# Substitutions in a nanobody against an ABM domain-containing protein

The target was an ABM domain-containing protein: MILVVFEAVPTEIGRQTYLEHAAMLGPRLDGVDGFVSVERYENLARPGHLLSLSTWQDMAAVDAWRRDDGHRMAQAVGRSGVFADYRLRIATTLRDYGLNRRAEAPADAL

The starting nanobody, numbered sequentially rather than by an antibody scheme, was: QVQLQESGGGLVQAGGSLTLSCAVSGLTSSILAIGWFRQAPGKEREFVAAIFWSSGRTYYTDSVKGRFTISRDNAKNTVFLQMNSLKPEDTAVYYCAARKLDNLGNLISERAYDYWGQGTQVTVSS

Predicted starting complex, target first:
Amino acid sequence: MILVVFEAVPTEIGRQTYLEHAAMLGPRLDGVDGFVSVERYENLARPGHLLSLSTWQDMAAVDAWRRDDGHRMAQAVGRSGVFADYRLRIATTLRDYGLNRRAEAPADAL
Amino acid sequence: QVQLQESGGGLVQAGGSLTLSCAVSGLTSSILAIGWFRQAPGKEREFVAAIFWSSGRTYYTDSVKGRFTISRDNAKNTVFLQMNSLKPEDTAVYYCAARKLDNLGNLISERAYDYWGQGTQVTVSS
């Protein structure tokens, strides 16, 4: 499983453009090969600092989507100056467990 | 802070047309999008269409593409759903809903909508 972590700080002018794009990600990702899930968050200590966390089966799927989504965001950025800052990290999962998903939980995990 | 009132529901024959209206009032500067949802008897409420408040961009569920049109009258803060080529399967209570700028959910998920109207009945007879 591949995680894509996108942190974004929209400009005041670009904030609405970004939020519209983000709202459309769900429908756009529906049925995309290798897509698993996406969740979005706001930093509670730093309002306006947003995070998108997506889960993908493999890097081929990530690379195909990144090129398509990057084109759409480039149009938005060139038109309105959407971001003051952003950071993107792509990672592989080493363990995936939770309260009820225990198969990969270490023996001493809560 | 945002109030929504649907109108324009009724009985129509298959193949007919109907226009629903959603009057939007209150703190409209907080709105990202207005959506229409529908609930048939015994079914879960489902997404129909949405319009982004500022840009006017639209999105439709596949079953209504080419038949339904969502639009906004900027002067009156009113959103319309023009429904053409109606089918018996379109029979439902139709809800207007508003999504705030700070709601980060999926456009088509009802959980991404913060304010709801009371609904208007649309009945399509065969």

Every structure described here, and every gain, loss or lack of change, was computed rather than measured.

## Step 1: L107W

The first substitution, L107W, ranked far lower than the starting design. Leu107, in the binder's CDR3, had rested against Ala23 and Pro27 on a target helix and shared a backbone-to-backbone hydrogen bond with Ala23. With tryptophan there, the nanobody could not be placed with confidence. Perhaps so close an approach left no room for an indole ring.

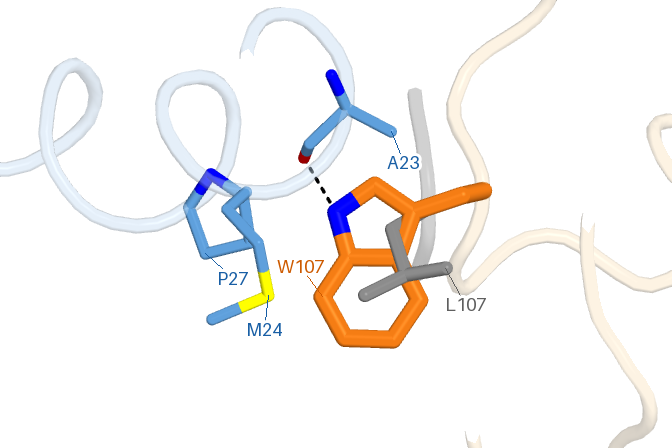
L107W beside target Ala23, Met24 and Pro27, with the old side chain in gray, the new one in orange and target residues in blue. Here and below, any dashes link polar atoms that lie close in one sampled model; the discussion ignores those that don't recur across predictions.

## Step 2: F52H/L101N/N106M

Predicted affinity decreased sharply with F52H/L101N/N106M. In the parent, the best design so far, Phe52 of CDR2 lay across target Glu20, Ala23 and Met24, while Leu101 and Asn106 of CDR3 met target Gln16 and Gly26, respectively. The variant had no reliable binding arrangement. Making hydrophobic contact residues polar may have been costly, but the substitutions were not tested separately.

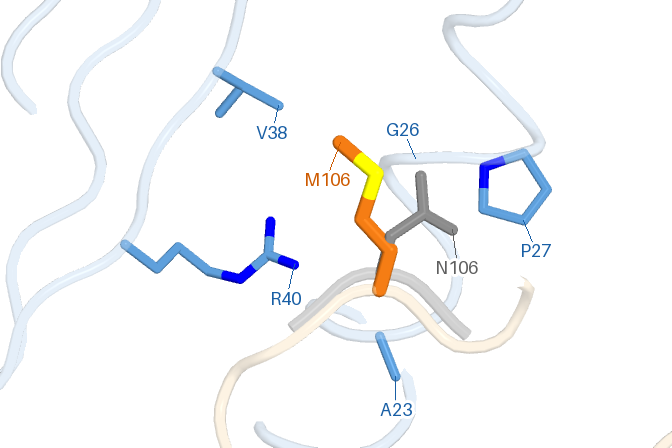
N106M near target Ala23, Gly26, Pro27, Val38 and Arg40, with the variant laid onto the parent's pose.

## Step 3: F52L/L101F/N106Y

At the same positions, F52L/L101F/N106Y also ranked far lower. This time binder residues 52 and 101 stayed hydrophobic, yet the modelled complex was again uncertain. That suggested that shape mattered as well as hydrophobicity against the target helix, although the tyrosine at 106 could equally have been responsible.

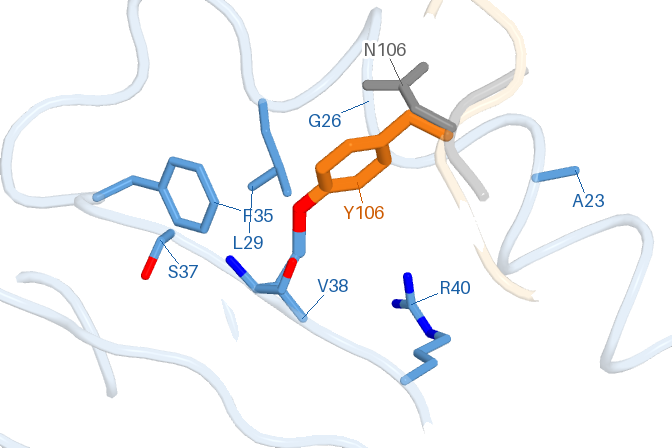
N106Y among target residues including Ala23, Gly26, Val38 and Arg40.

## Step 4: Y59L

With Y59L, predicted affinity decreased. Leucine at this CDR2 position still reached target Met24 and Pro27, as tyrosine had. The differences lay elsewhere: binder Ser54 gained contact with target Gln16, and binder Leu107 lost its backbone hydrogen bond to target Ala23. The broad tyrosine ring may therefore have helped seat the nanobody so that this bond could form.

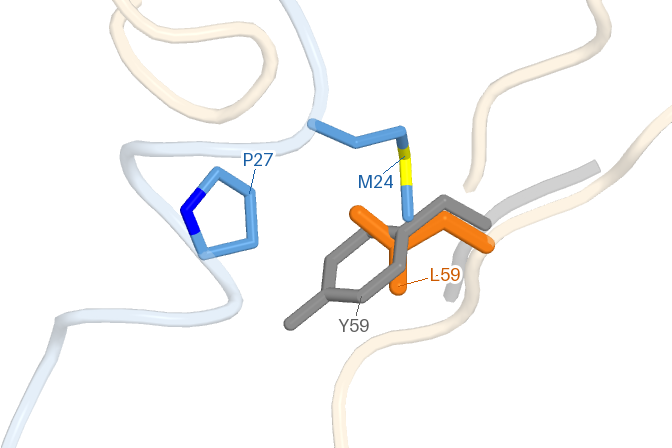
Y59L next to target Met24 and Pro27.

## Step 5: S55G/R57E/L107V

The combination S55G/R57E/L107V ranked far below the parent, and it gave no dependable structure. Binder Ser55 had hydrogen-bonded to target Glu20, and binder Arg57 had grazed Glu20 and Met24. Losing a hydroxyl while adding a negative charge near that glutamate could have been unfavorable. The effect of shortening binder Leu107 could not be separated out.

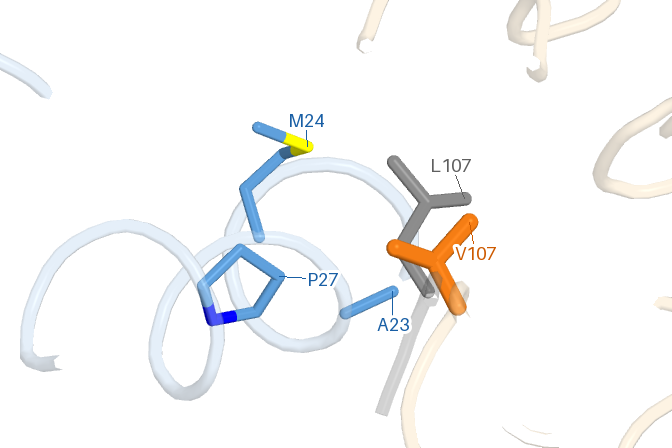
L107V alongside target Ala23, Met24 and Pro27.

## Step 6: S54L/N106W/L107V

Predicted affinity increased with S54L/N106W/L107V, which became the new parent. Where binder Asn106 had rested only on target Gly26, Trp106 spread across Ala23, Leu25, Gly26 and Pro27 of the target helix and reached Val38 and Arg40 on a strand. A large, flat ring is well suited to covering small residues such as alanine and glycine.

In CDR2, Leu54 leaned on target Gln16 and made a backbone hydrogen bond to Glu20, residues that serine had only brushed. Binder Val107 kept the backbone bond to target Ala23 but gave up leucine's packing. Elsewhere, binder Ser55 added a backbone bond to target Glu20 and binder Leu104 reached target Glu42, although binder Arg99 came near the like-charged target Arg40. Tryptophan was an appealing explanation, but this step alone could not assign the credit.

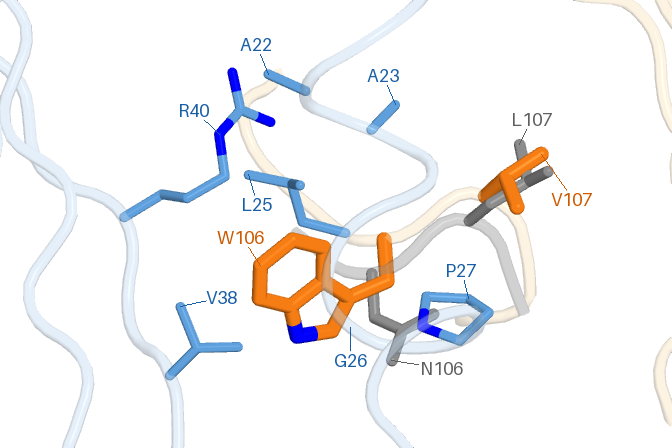
N106W/L107V with target residues including Ala23, Leu25, Gly26, Pro27, Val38 and Arg40.

## Step 7: I31M/L54I/Y59D

Against the new parent, I31M/L54I/Y59D ranked far lower, and its placement was uncertain. Binder Ile31 had only skimmed target Gln16, whereas binder Leu54 had engaged Gln16 and Glu20. One plausible cause was aspartate at 59, a short, charged side chain where a ring had covered the nonpolar target residues Met24 and Pro27. The other substitutions may have contributed too.

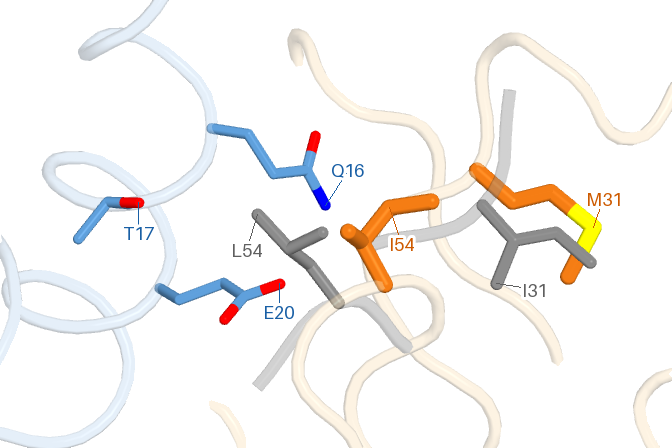
I31M/L54I near target Gln16, Thr17 and Glu20.

## Step 8: L32F/L54Y/R57K

A large decrease in predicted affinity followed L32F/L54Y/R57K. Leu32 of CDR1 had sat against target Leu19 and Glu20, on the stretch of helix that binder Leu54 also used, while binder Arg57 had only glanced off target His21. The new aromatic rings may have crowded the helix, but there was no trustworthy structure in which to check.

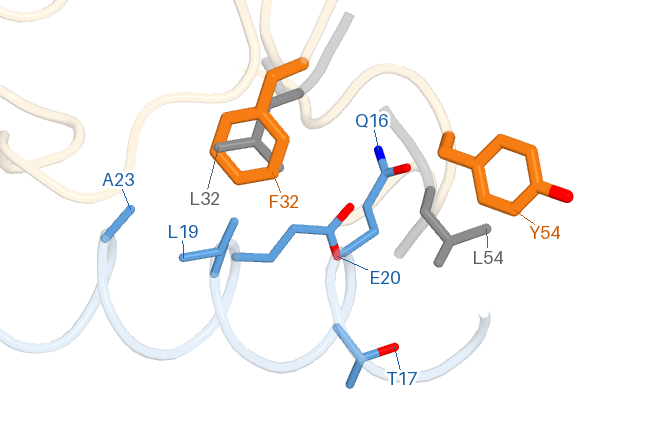
L32F/L54Y beside target Gln16, Thr17, Leu19, Glu20 and Ala23.

## Step 9: R57S

On its own, R57S left predicted affinity essentially unchanged, and the parent was kept. The arginine's slight touch on target His21 disappeared, and serine made no lasting contact in its place. In this parent, the long, charged side chain apparently contributed little.

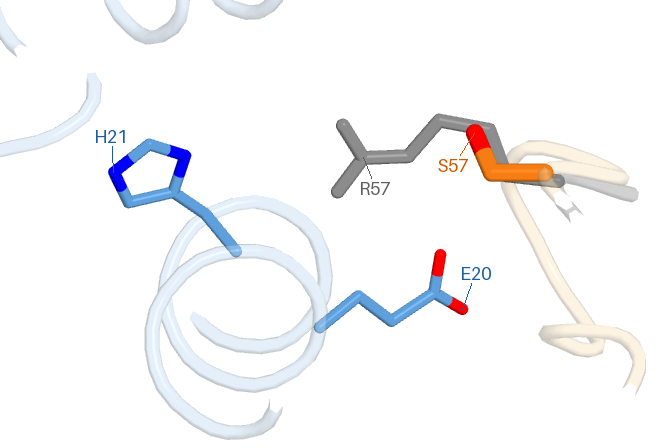
R57S with target Glu20 and His21.

## Step 10: L104F

The L104F variant ranked lower. Leu104 of CDR3 had nestled among the target's strand residues Arg40, Tyr41, Glu42 and Leu50, with a backbone hydrogen bond to Arg40. Phenylalanine preserved the bond and most of that packing, exchanging target Tyr41 for Leu19. So modest a change in contacts did not clearly explain the result, though a rigid ring may have fitted less well than a branched chain.

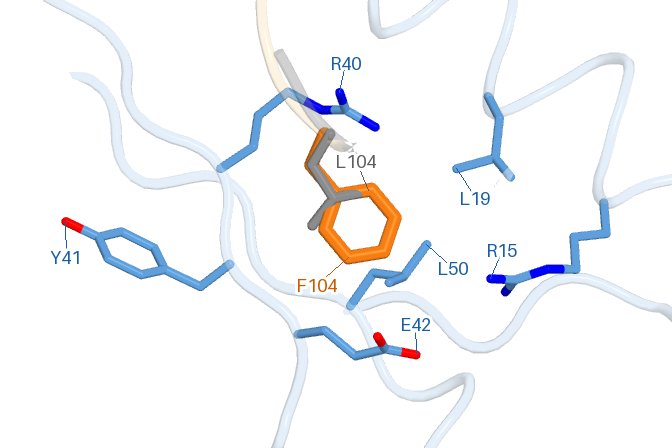
L104F amid target Arg15, Leu19, Arg40, Tyr41, Glu42 and Leu50.

## Step 11: W53N

W53N increased predicted affinity and was carried forward. For all its bulk, Trp53 of CDR2 had made only marginal contact with target Gln16 and Glu20. Asn53 formed a backbone hydrogen bond to Glu20, joining binder Leu54 and Ser55 around that residue. The smaller side chain may have let the loop settle more closely.

Other contacts shifted as well. Binder Val107 gained packing with target Ala23, while binder Leu104 drew away from target Tyr41 and Glu42. Binder Arg57 now lay against target Met24, close to the positive charge of target Arg28.

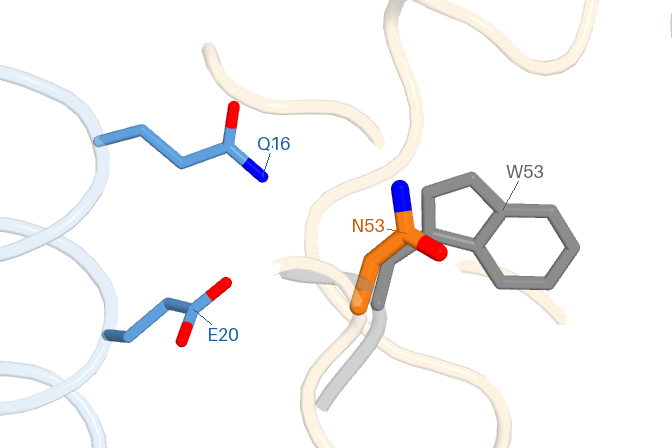
W53N next to target Gln16 and Glu20.

## Step 12: L54S/R99V/L104Y

Next, L54S/R99V/L104Y ranked lower than the parent. Binder Tyr104 made new hydrogen bonds to target Arg15 and Glu42, and binder Gly105 gained a backbone bond to target Arg40. However, binder Ser54 lacked leucine's contact with target Thr17, and Val99 had no stable partner. Binder Asn53 also lost its bond to target Glu20, and binder Arg57 and Val107 lost their packing against target Met24 and Ala23, respectively. Losses along the helix may have outweighed the added hydrogen bonds.

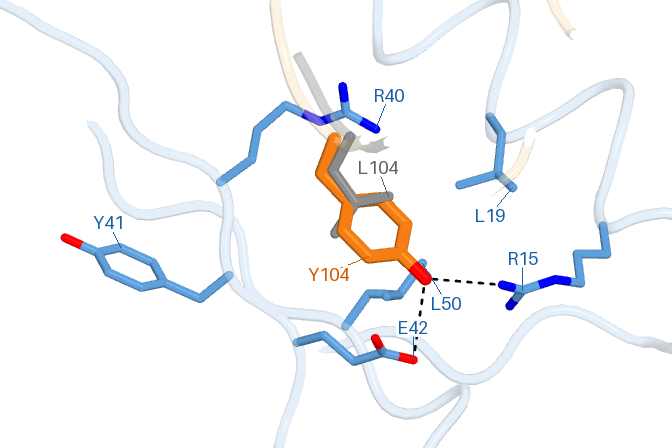
L104Y among target Arg15, Leu19, Arg40, Tyr41, Glu42 and Leu50.

## Step 13: F52Y/L101F/G105P

With F52Y/L101F/G105P, predicted affinity decreased steeply, and no convincing complex emerged. The substitutions added a hydroxyl to the ring over target Glu20, Ala23 and Met24, enlarged the side chain against target Gln16, and replaced a glycine lying near target Ala23 and Arg40. Proline restricts the backbone and lacks an amide hydrogen, so it could have distorted CDR3, but none of these effects was isolated.

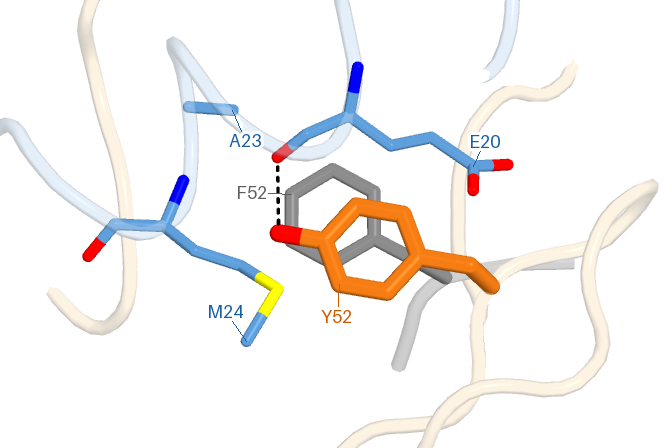
F52Y beside target Glu20, Ala23 and Met24.

## Step 14: R57S/R99M/D102E

R57S/R99M/D102E ranked higher and took over as the parent. The new side chains hardly engaged the target: Ser57 had no persistent contact, Met99 brushed target Ala23 as arginine had, and Glu102 just reached target Arg15. Nearby, binder Leu104 regained target Tyr41 and Glu42, and binder Gly105 formed a backbone hydrogen bond to target Arg40, while binder Val107 lost its packing with target Ala23.

R57S had been neutral in step 9, but only afterward had binder Arg57 moved close to target Arg28. Removing it may now have relieved repulsion. The CDR3 substitutions also made the binder less positive near target arginines, and could just as well have produced the gain.

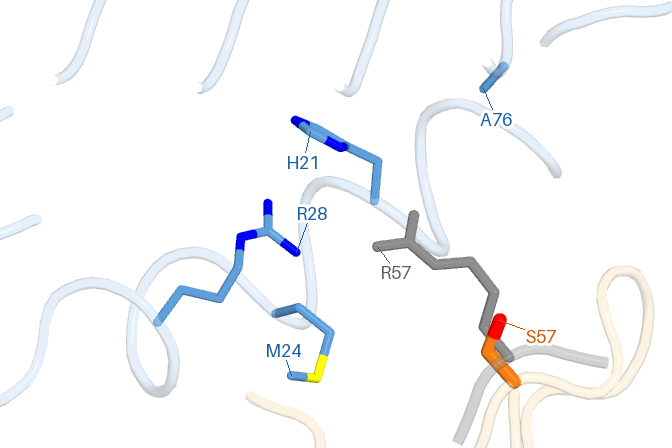
R57S with target His21, Met24, Arg28 and Ala76.

## Step 15: L32Y/L54N/W106I

The L32Y/L54N/W106I variant ranked far lower and could not be positioned reliably. Isoleucine was probably too small to span the target's helix and strand as Trp106 had. At the same time, the binder leucines facing target Gln16, Leu19 and Glu20 gave way to more polar residues, so the cost may have been spread across the loops.

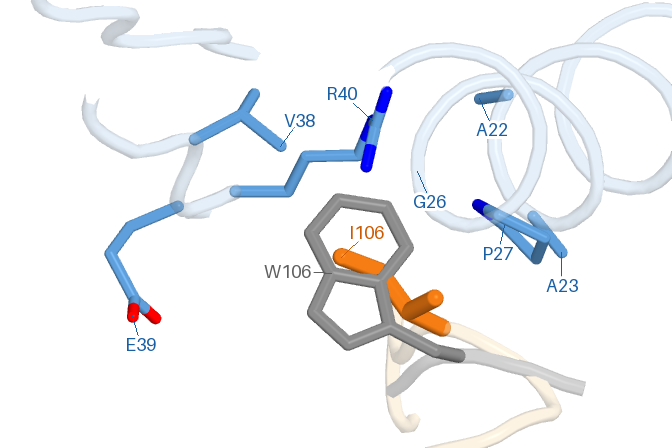
W106I near target residues including Ala23, Gly26, Pro27, Val38 and Arg40.

## Step 16: L54V/N103A/I108L

Predicted affinity decreased with L54V/N103A/I108L. Each substituted position kept its target partners: Gln16 and Glu20 for Val54, a faint touch of Arg40 for Ala103, and Pro27 for Leu108. It was the unchanged binder Leu104 that lost packing, against target Arg40 and Leu50. These mild substitutions may have acted indirectly, by altering how CDR3 met the strands.

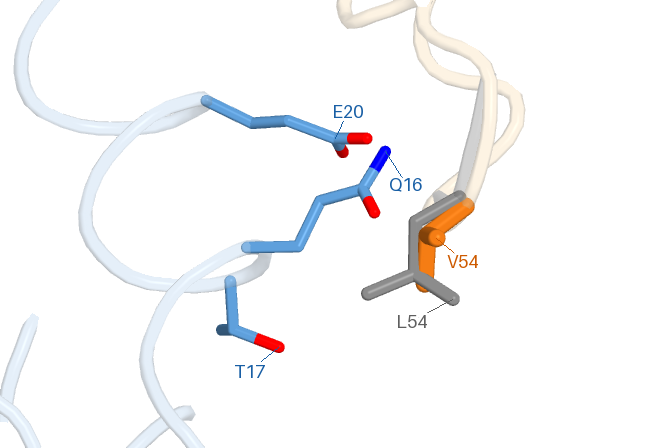
L54V alongside target Gln16, Thr17 and Glu20.

## Step 17: W106N

Restoring the original asparagine with W106N gave a design that ranked lower. Of tryptophan's broad footprint on the target, only Pro27 remained, while Ala23, Leu25, Gly26, Val38 and Arg40 were lost. Binder Val107 recovered packing with target Ala23, evidently without making up the difference. Because this substitution came alone, it showed that Trp106 itself contributed to predicted affinity, probably by bridging helix and strand.

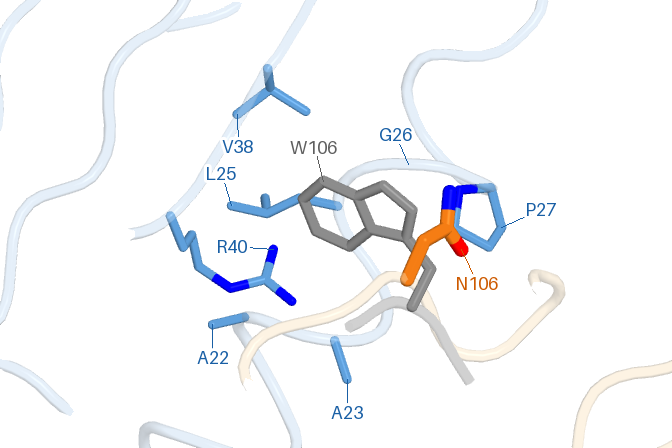
W106N with target residues including Ala23, Leu25, Gly26, Pro27, Val38 and Arg40.

## Step 18: S55K/L104Y/W106Y

S55K/L104Y/W106Y brought a large decrease in predicted affinity. Binder Lys55 kept the backbone bond to target Glu20 but lost serine's additional hydrogen bond to it, instead touching target Thr17 and bonding to the backbone of Ala76. Binder Tyr104 traded target Tyr41 for Leu19 and hydrogen-bonded to Glu42, while binder Tyr106 missed target Pro27. As in step 12, new polar contacts apparently failed to compensate for what was lost, though no single substitution could be blamed.

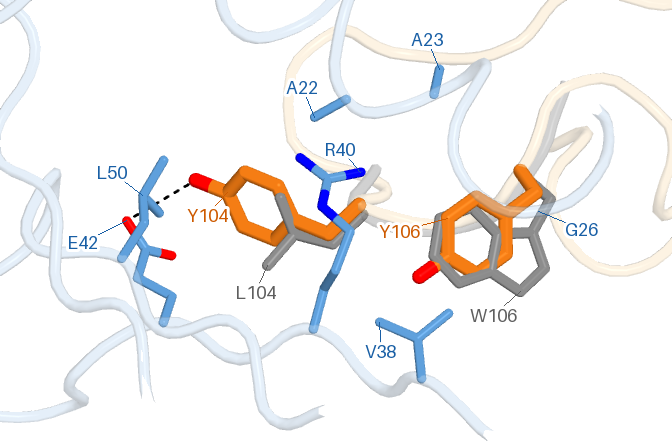
L104Y/W106Y among target residues including Ala23, Gly26, Val38, Arg40, Glu42 and Leu50.

## The final design: W53N/S54L/R57S/R99M/D102E/N106W/L107V

The best design was the one from step 14, which also carried the substitutions from steps 6 and 11. It ranked far higher than the starting nanobody, and its interface was predicted with confidence.

Its sequence was: QVQLQESGGGLVQAGGSLTLSCAVSGLTSSILAIGWFRQAPGKEREFVAAIFNLSGSTYYTDSVKGRFTISRDNAKNTVFLQMNSLKPEDTAVYYCAAMKLENLGWVISERAYDYWGQGTQVTVSS

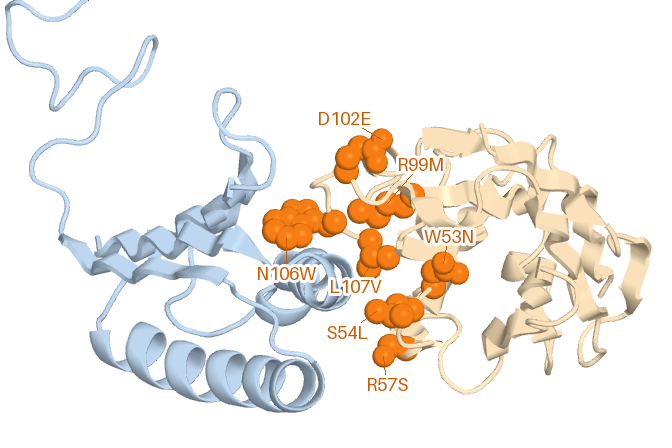
The whole final complex, with the target in pale blue, the binder in pale orange and the side chains that differ from the start as orange spheres.

## What the predictions favored

Along the target helix, the predictions favored hydrophobic side chains on the binder: Leu32 against Leu19 and Glu20, Leu54 and Leu101 against Gln16, and Ile108 against Pro27. The binder's aromatic Phe52 and Tyr59 both covered target Met24, and leucine was a poorer substitute at 59. Target Glu20 was the polar focus, hydrogen-bonding with the CDR2 backbone and the small side chain of Ser55. Next door, at binder position 53, asparagine was preferred to tryptophan.

In CDR3, the clearest preferences were tryptophan at 106, spanning helix and strand, and leucine at 104, fitting against the strands. Backbone hydrogen bonds completed the interface, from binder Leu104 and Gly105 to target Arg40, from binder Val107 to target Ala23, and from Ile31 of CDR1 to target Gln16.

The predictions argued against tryptophan at 107, aromatic rings at 104 and a small residue at 106, and more tentatively against positive charge near target Arg28. Every variant that altered binder Leu32, Phe52, Ser55 or Leu101 ranked far lower, but each carried other substitutions too, so keeping those residues was the cautious choice rather than a demonstrated requirement.